Antibody mutations against a DUF1805 protein

The target was a DUF1805 domain-containing protein from Methanocorpusculum.

Target sequence: MDLQYDRPGHAFGTVNGVELEGFCLPVPPSNLIFITAPGVFLGCGFFDMRTFDKLGIAAVRITGVSTLEELLAGKIAELTQSAETSGIRVGMTGNDALLRICSPHTHL

Starting antibody Fv, with heavy (H:) and light (L:) chains each numbered sequentially: VH: QVQLVQSGAEVKKPGSSVKVSCKASGGDFSLYYVSWVRQAPGQGLEYLGYIFPLFDAARYNQKFKGRVTITADKSTSTAYMELSSLRSEDTAVYYCARSDLPFSPAGSLPYWGQGTMVTVSS VL: DVVMTQSPLSLPVTLGQPASISCRSSQSLLFGNGNNFLYWFQQRPGQSPRRLIYKASNRDSGVPDRFSGSGSGTDFTLKISRVEAEDVGVYYCMQGLQRPPTFGQGTKLEIK

Here is the predicted structure of the unmutated complex.
């Protein structure tokens, strides 16, 4: 998936016609990195999945990343119950999670 | 408790600009998307755009291309919407609305301001 | 843009009787594992919109249980089991899947 930046640290992408938004905020010596889309949140190591779980959000945590591209390519280390119910698993990439969630159903 | 308080009614001439404010309370302002929606008299709701204040990241409905600007001042927990090159058809109530969850994209809108009437007349 | 079509546009109802409002989208709002990105709002006379239902069928906190939402894909319904005087107003559906979010035309509910 190609990200289109409108400025440093802010980007857009599309999965199956659904728009997603990526953010990278410097928090030295690291970055706060996340992607939001309808029904899913992908976060870097700064994000606490227990909070997202309590809120009922389908969220995943991907550690060891410094860019939005690395977040998409990185492997999910932790996820919320709602993300697991949606078919997302530890070891999938951020991109795999987006493809799983953002694909419309054709037979409902 | 989440509250969104908007600036007062405005009367404007065609060709001028208007800037409506939306002061938020109840939560960390910078973490929530703020959207703007308008309603012409006797008509339905129309989405204008949003801002994510943490990143000062704004996005607009393309129908308003070049005429709408959405900004935020994190120090005062206030979002702004500016509409330029006003026409009589821009006469409407302008609402701000906030997302329900931090980091959640715009589009679910549980919290609304009281509305700001903008009247464009000669 | 996703087109949202409501019917009826005007709904006179006898106090205490049921009311039903239909909303149809120009494309499916069903996404992921059964989520429908369809929302219902109520606007009482002279007031701001209030969200009643999120993701097609979930009532917001403080919304009376006489309100219910149903439907999937492209066809959705808001039902009021027994209309009360305070229910007078305009009801809007909204899709939140595709940018920009778009609203139906509104259904004006009146007591006849």
């Amino acid at each position: 998936m190609d990200l289109q930046y409108d400025r440093p640290g802010h980007a857009f992408g599309t999965v199956n016609g659904v728009e997603l938004e990526g953010f990278c905020l410097p928090v030295p010596p690291s970055n706060l990195i996340f992607i939001t889309a309808p029904g899913v949140f992908l976060g870097c190591g700064f994000f606490d999945m227990r909070t997202f779980d309590k809120l009922g959000i389908a969220a995943v945590r991907i550690t060891g990343v410094s860019t939005l591209e690395e977040l998409l390519a990185g492997k999910i280390a932790e996820l919320t119950q709602s993300a697991e119910t949606s078919g997302i698993r530890v070891g999938m990439t951020g991109n795999d999670a987006l493809l799983r969630i953002c694909s419309p159903h054709t037979h409902l | 408790q989440v509250q969104l308080v908007q600036s007062g009614a405005e009367v404007k001439k065609p060709g001028s600009s208007v800037k409506v404010s939306c002061k938020a309370s109840g939560g960390d302002f910078s973490l929530y998307y703020v959207s703007w929606v308008r309603q012409a008299p006797g008509q339905g709701l129309e989405y204008l755009g949003y801002i994510f204040p943490l990143f000062d990241a704004a996005r607009y409905n393309q129908k308003f291309k070049g005429r709408v600007t959405i900004t935020a001042d994190k120090s005062t927990s206030t979002a702004y919407m500016e509409l330029s090159s006003l026409r009589s058809e821009d006469t409407a109530v302008y609402y701000c609305a906030r997302s329900d969850l931090p980091f959640s994209p715009a589009g679910s809108l549980p919290y609304w301001g009281q509305g700001t009437m903008v009247t464009v007349s000669s | 843009d996703v087109v949202m079509t409501q019917s009826p546009l005007s709904l006179p109802v006898t106090l205490g009787q049921p009311a039903s409002i239909s909303c149809r989208s120009s494309q499916s709002l069903l996404f992921g594992n059964g989520n429908n990105f369809l929302y219902w709002f109520q606007q009482r006379p002279g007031q701001s919109p209030r969200r009643l239902i999120y993701k097609a069928s979930n009532r917001d906190s403080g919304v009376p249980d006489r309100f219910s939402g149903s439907g999937s894909g492209t066809d959705f319904t808001l039902k009021i089991s027994r209309v009360e005087a305070e229910d007078v107003g305009v009801y809007y559906c909204m899709q939140g899947l595709q940018r920009p979010p778009t609203f139906g035309q509104g259904t004006k509910l009146e007591i006849k």

All structures and binding effects described here are computed predictions, and it would take experiments to confirm them.

The first mutant, L:F37L in CDR-L1, left computed binding about where it started. The phenylalanine had rested against P38 and G39 in a target loop, whereas the smaller leucine only grazed P38. Meanwhile L:F31 picked up target G39 and L:L97 reached target V18, which may have made up the difference. The starting design remained the running best.

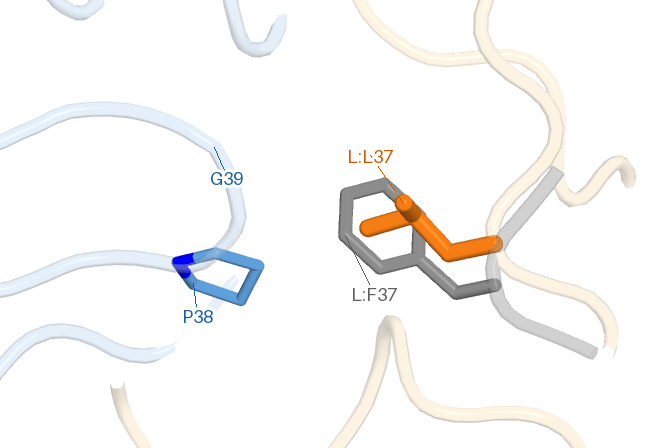
L:F37L beside target P38 and G39, with the old side chain in gray, the new one in orange and target residues in blue. These views use one predicted model apiece and draw its polar contacts as dashes; some don't hold up in repeat predictions, and the text doesn't count them.

L:G32H, in the same loop, also made little difference to predicted affinity. The glycine had formed a backbone-to-backbone hydrogen bond with I101 in a target helix. Histidine instead lay against target R100 and I101, so the added surface may have roughly paid for the lost bond. The mutation was not kept.

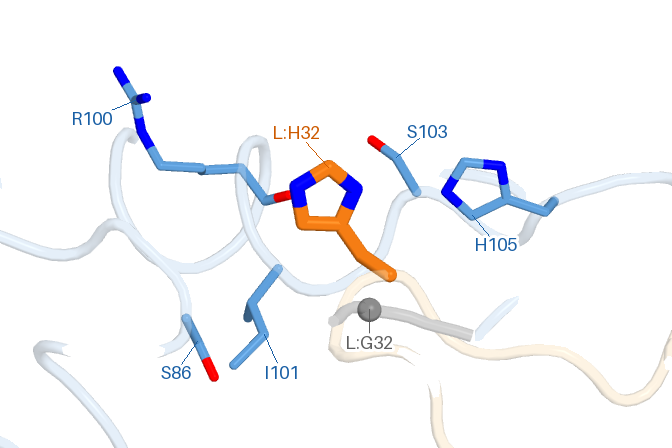
L:G32H with target S86, R100, I101, S103 and H105.

With H:F52W in CDR-H2, computed binding went down sharply, and the mutant was dropped. Tryptophan touched the same target strand residues as phenylalanine had, F23 and F34, although H:L101 lost its contact with target I57. The contacts alone did not explain so large a fall, but the bulkier indole may have fitted poorly among these aromatic rings.

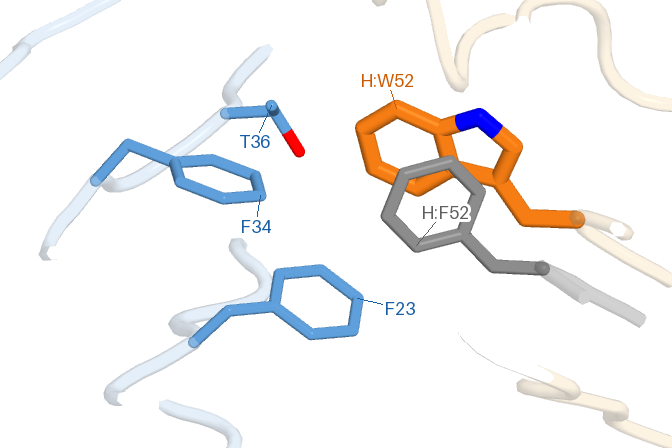
H:F52W with target F23, F34 and T36.

L:Q98R in CDR-L3 was expected to enhance affinity. Glutamine had only brushed target G17 and V18, while arginine made hydrogen bonds to the backbone of N16 and G17, and the neighboring L:L97 settled against target V18. Arginine is long and rich in hydrogen bond donors, which probably suited the exposed carbonyls of this target loop. The mutant became the running best.

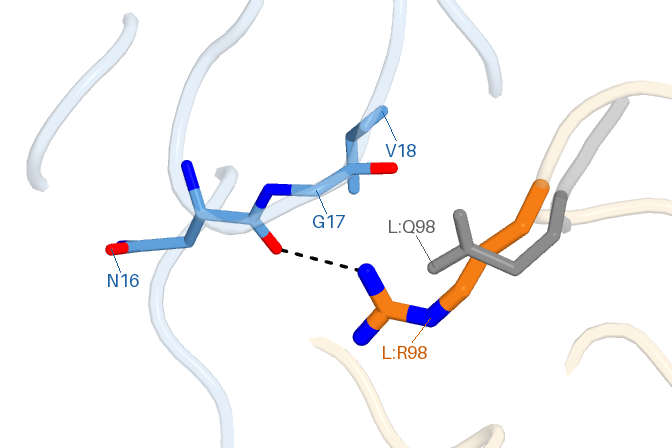
L:Q98R beside target N16, G17 and V18.

Next door, L:R99Q brought a further predicted gain. Arginine had formed salt bridges with target E19 and E21, and glutamine kept just a light touch on E19. Elsewhere, L:L97 gained contact with target P38, while L:F31 lost target I101 and L:G32 lost a backbone hydrogen bond to target S103. These changes did not readily account for the gain. Exposed salt bridges often contribute little once the cost of shedding water is paid, and a neutral residue may have sat more comfortably beside the new L:R98. Both mutations were carried forward.

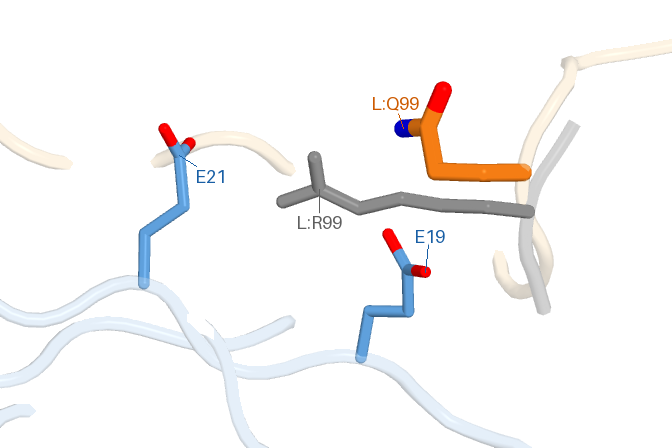
L:R99Q with target E19 and E21.

L:F31L and L:F37Y were then made together in CDR-L1, and computed binding went up. L:F31 had touched target V18 and C102, whereas leucine nestled among P38, I101 and C102. At L:37, the phenylalanine's packing against target P38 gave way to the tyrosine's glancing contact with P38 and G39. The heavy chain shifted too: H:Y33 gained a hydrogen bond to target T36 as H:F103 lost its own, and H:F55 exchanged target F34 for R7 and G9. A branched leucine may have matched its hydrophobic patch better than a flat ring, but neither mutation was tested alone, so the credit belonged to the pair. Both joined the running best.

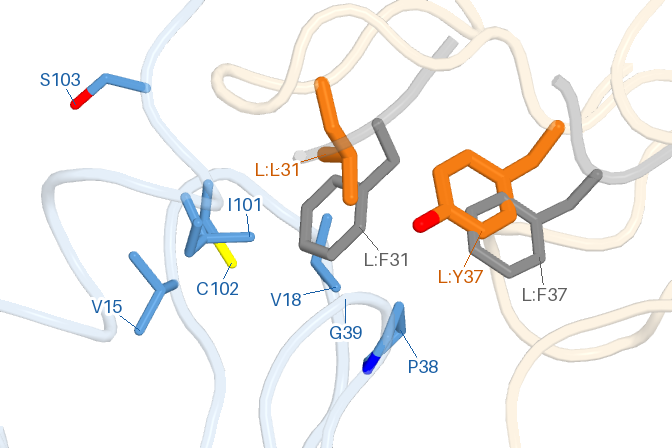
L:F31L and L:F37Y with target residues including V18, P38, G39, I101 and C102.

H:F52W was tried again on this background and gave a large predicted loss. Tryptophan retained target F23 and F34 and also reached T36. Around it, however, H:Y33 lost its hydrogen bond to target T36, H:Y50 its packing against E21, and H:F55 its packing against R7. Similar results on two backgrounds suggested that the larger ring disturbed its neighbors, so phenylalanine stayed.

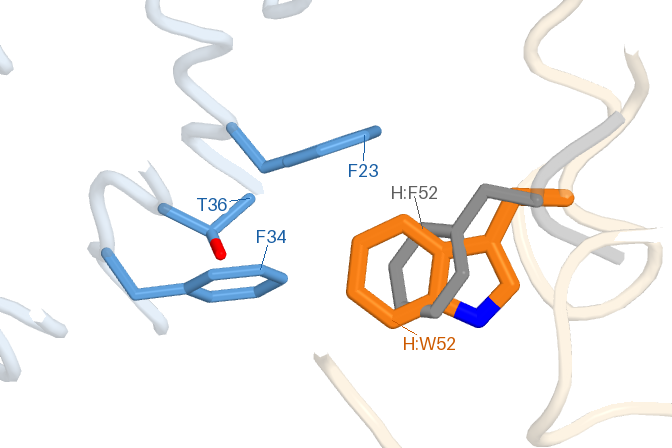
H:F52W among target F23, F34 and T36.

H:A57D, also in CDR-H2, was expected to reduce affinity greatly. Alanine had tucked its methyl group against target H10 and F23. The mutant could not be placed reliably on the target, so its contacts were unknown. A plausible explanation was that aspartate forced a charge into a snug, largely nonpolar spot near the target's own acidic E21. It was set aside.

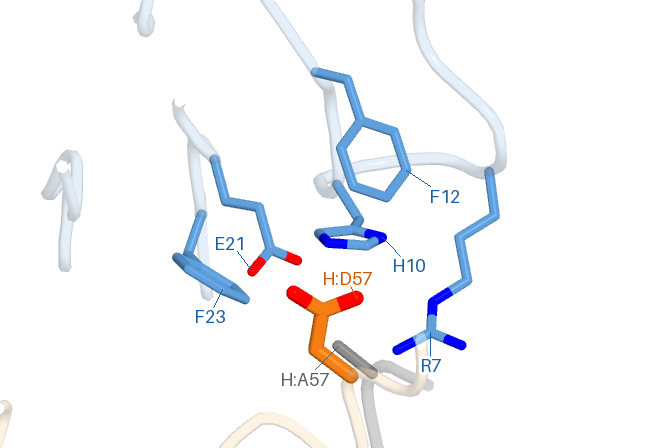
H:A57D laid onto the earlier design's pose, with target R7, H10, F12, E21 and F23.

Computed binding held roughly steady with H:Y50H. The tyrosine had leaned on target E21 and hydrogen-bonded to it, while histidine found no lasting partner. That bond apparently added little, perhaps because water or H:Y33 could satisfy the glutamate. The running best kept its tyrosine.

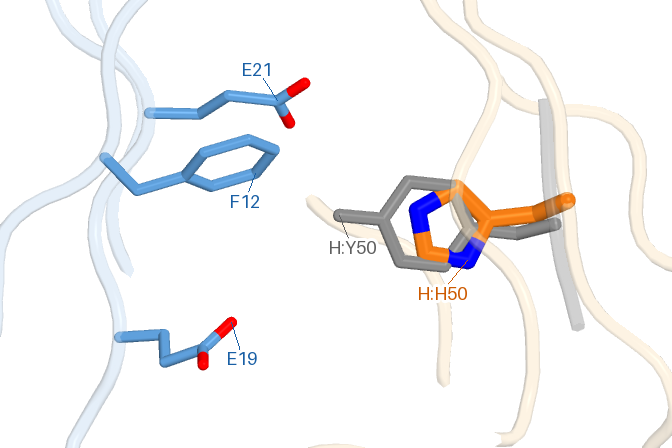
H:Y50H with target F12, E19 and E21.

Combining H:Y50N with H:R59Y sent computed binding far down, and the pair was discarded. Neither new side chain held on to the target. Gone were the hydrogen bond from H:Y50 to target E21, along with the packing of H:R59 against target F12 and its salt bridge to E19. Since histidine had been tolerated at H:50, the loss of arginine was a reasonable suspect, although asparagine could have carried a cost of its own.

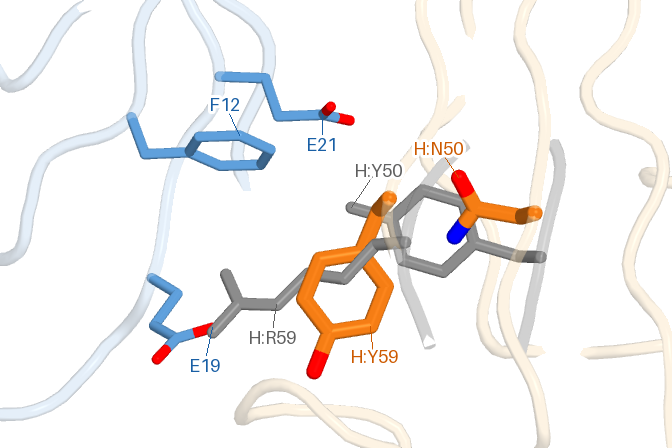
H:Y50N and H:R59Y beside target F12, E19 and E21.

Back in CDR-L1, L:G34K was predicted to be about neutral. Glycine had only skimmed target H105, and lysine made no persistent contact. Its long, charged side chain probably stayed in solvent at the rim of the interface. The running best was unchanged.

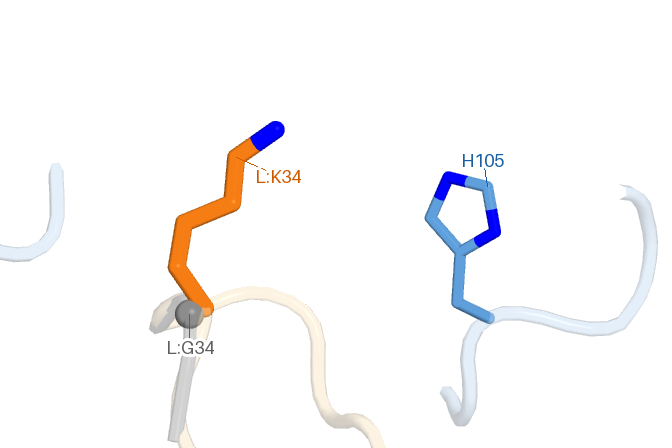
L:G34K with target H105.

The double mutant L:L31V and L:R98V produced a predicted loss. Where leucine had fitted against target P38, I101 and C102, valine made only faint contact with V18, I101, S103 and H105. At L:98, valine brushed target G17 and could not replace arginine's hydrogen bonds to the loop backbone. Both side chains seemed too short for their sites, though their shares of the loss could not be separated. Neither was kept.

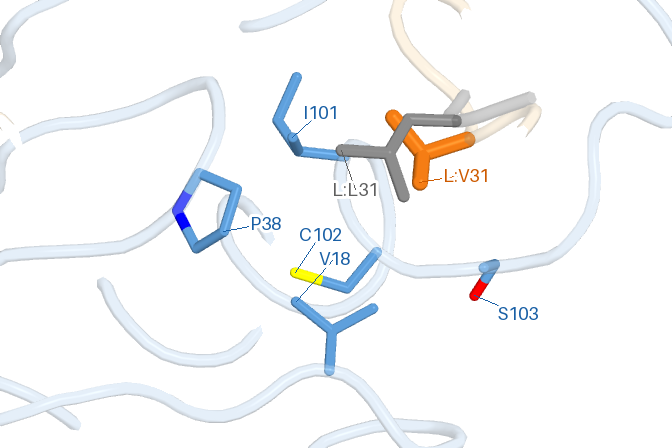
L:L31V with target V18, P38, I101, C102 and S103.

H:Y33P in CDR-H1, paired with H:F103L in CDR-H3, was expected to reduce affinity. Proline gave up the tyrosine's hydrogen bonds to target E21 and T36 and made no stable contact in return. H:F103 had sat in a cluster of target phenylalanines, F34, F41, F47 and F52. Leucine reached only F34 and F41, though it added a backbone hydrogen bond to T36. The missing polar bonds, the thinner aromatic packing or proline's constraint on the backbone could each have contributed, and the running best stood.

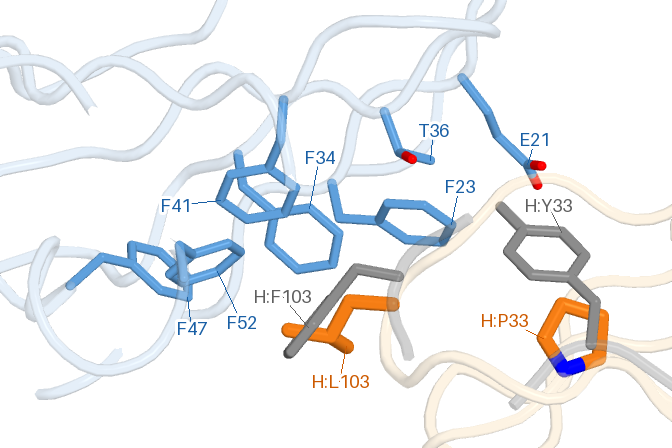
H:Y33P and H:F103L with target E21, F23, F34, T36, F41, F47 and F52.

For H:R59W together with L:R98Y, the result was a large predicted loss. H:R59 had engaged target F12 and E19, and L:R98 the backbone of target N16 and G17. No trustworthy bound arrangement emerged for the mutant, leaving no new contacts to compare. Rigid, uncharged rings were presumably poor substitutes for arginine at one or both sites, and the mutations were not adopted.

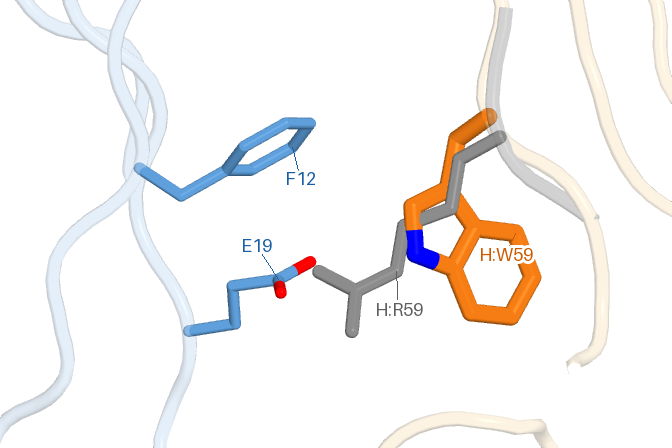
H:R59W laid onto the earlier design's pose, with target F12 and E19.

The best design overall carried L:F31L, L:F37Y, L:Q98R and L:R99Q, with the heavy chain unchanged. Its computed binding was far better than that of the starting design, and its interface was modelled with confidence.

Final sequence: VH: QVQLVQSGAEVKKPGSSVKVSCKASGGDFSLYYVSWVRQAPGQGLEYLGYIFPLFDAARYNQKFKGRVTITADKSTSTAYMELSSLRSEDTAVYYCARSDLPFSPAGSLPYWGQGTMVTVSS VL: DVVMTQSPLSLPVTLGQPASISCRSSQSLLLGNGNNYLYWFQQRPGQSPRRLIYKASNRDSGVPDRFSGSGSGTDFTLKISRVEAEDVGVYYCMQGLRQPPTFGQGTKLEIK

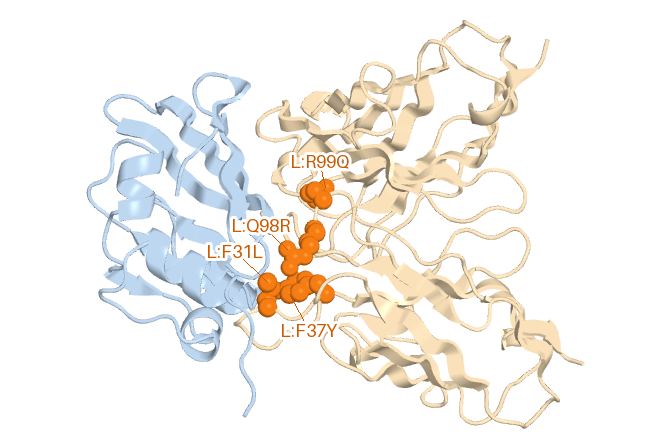
The whole final complex, with the target in pale blue, the binder in pale orange and the side chains that differ from the start as orange spheres.

Against this target, the predictions favored a closely fitted hydrophobic center supplied by the heavy chain. H:F52 lay against target F23 and F34, H:F103 filled the phenylalanine cluster, and the small, nonpolar H:A57 sat against target H10 and F23. H:F55, H:L101, H:P102 and H:P105 added packing but were never varied. Polar partners bordered this center, with H:Y33 bonding to target E21 and T36 and the positively charged H:R59 pairing with E19. The case for keeping H:Y33, H:R59 and H:F103 rested on their contacts and on double mutants.

On the light chain, the predictions favored a long hydrogen bond donor, arginine, at L:98 for the backbone of target N16 and G17, with a neutral glutamine beside it at L:99. They also favored leucine at L:31 against target P38, I101 and C102, in combination with tyrosine at L:37. Positions L:32, L:34, L:37 and H:50 each tolerated a single substitution with little computed effect. The changes the predictions argued against were extra bulk at H:52, a negative charge at H:57, and combinations that replaced the arginines at H:59 or L:98 or trimmed the side chains at L:31, H:33 and H:103.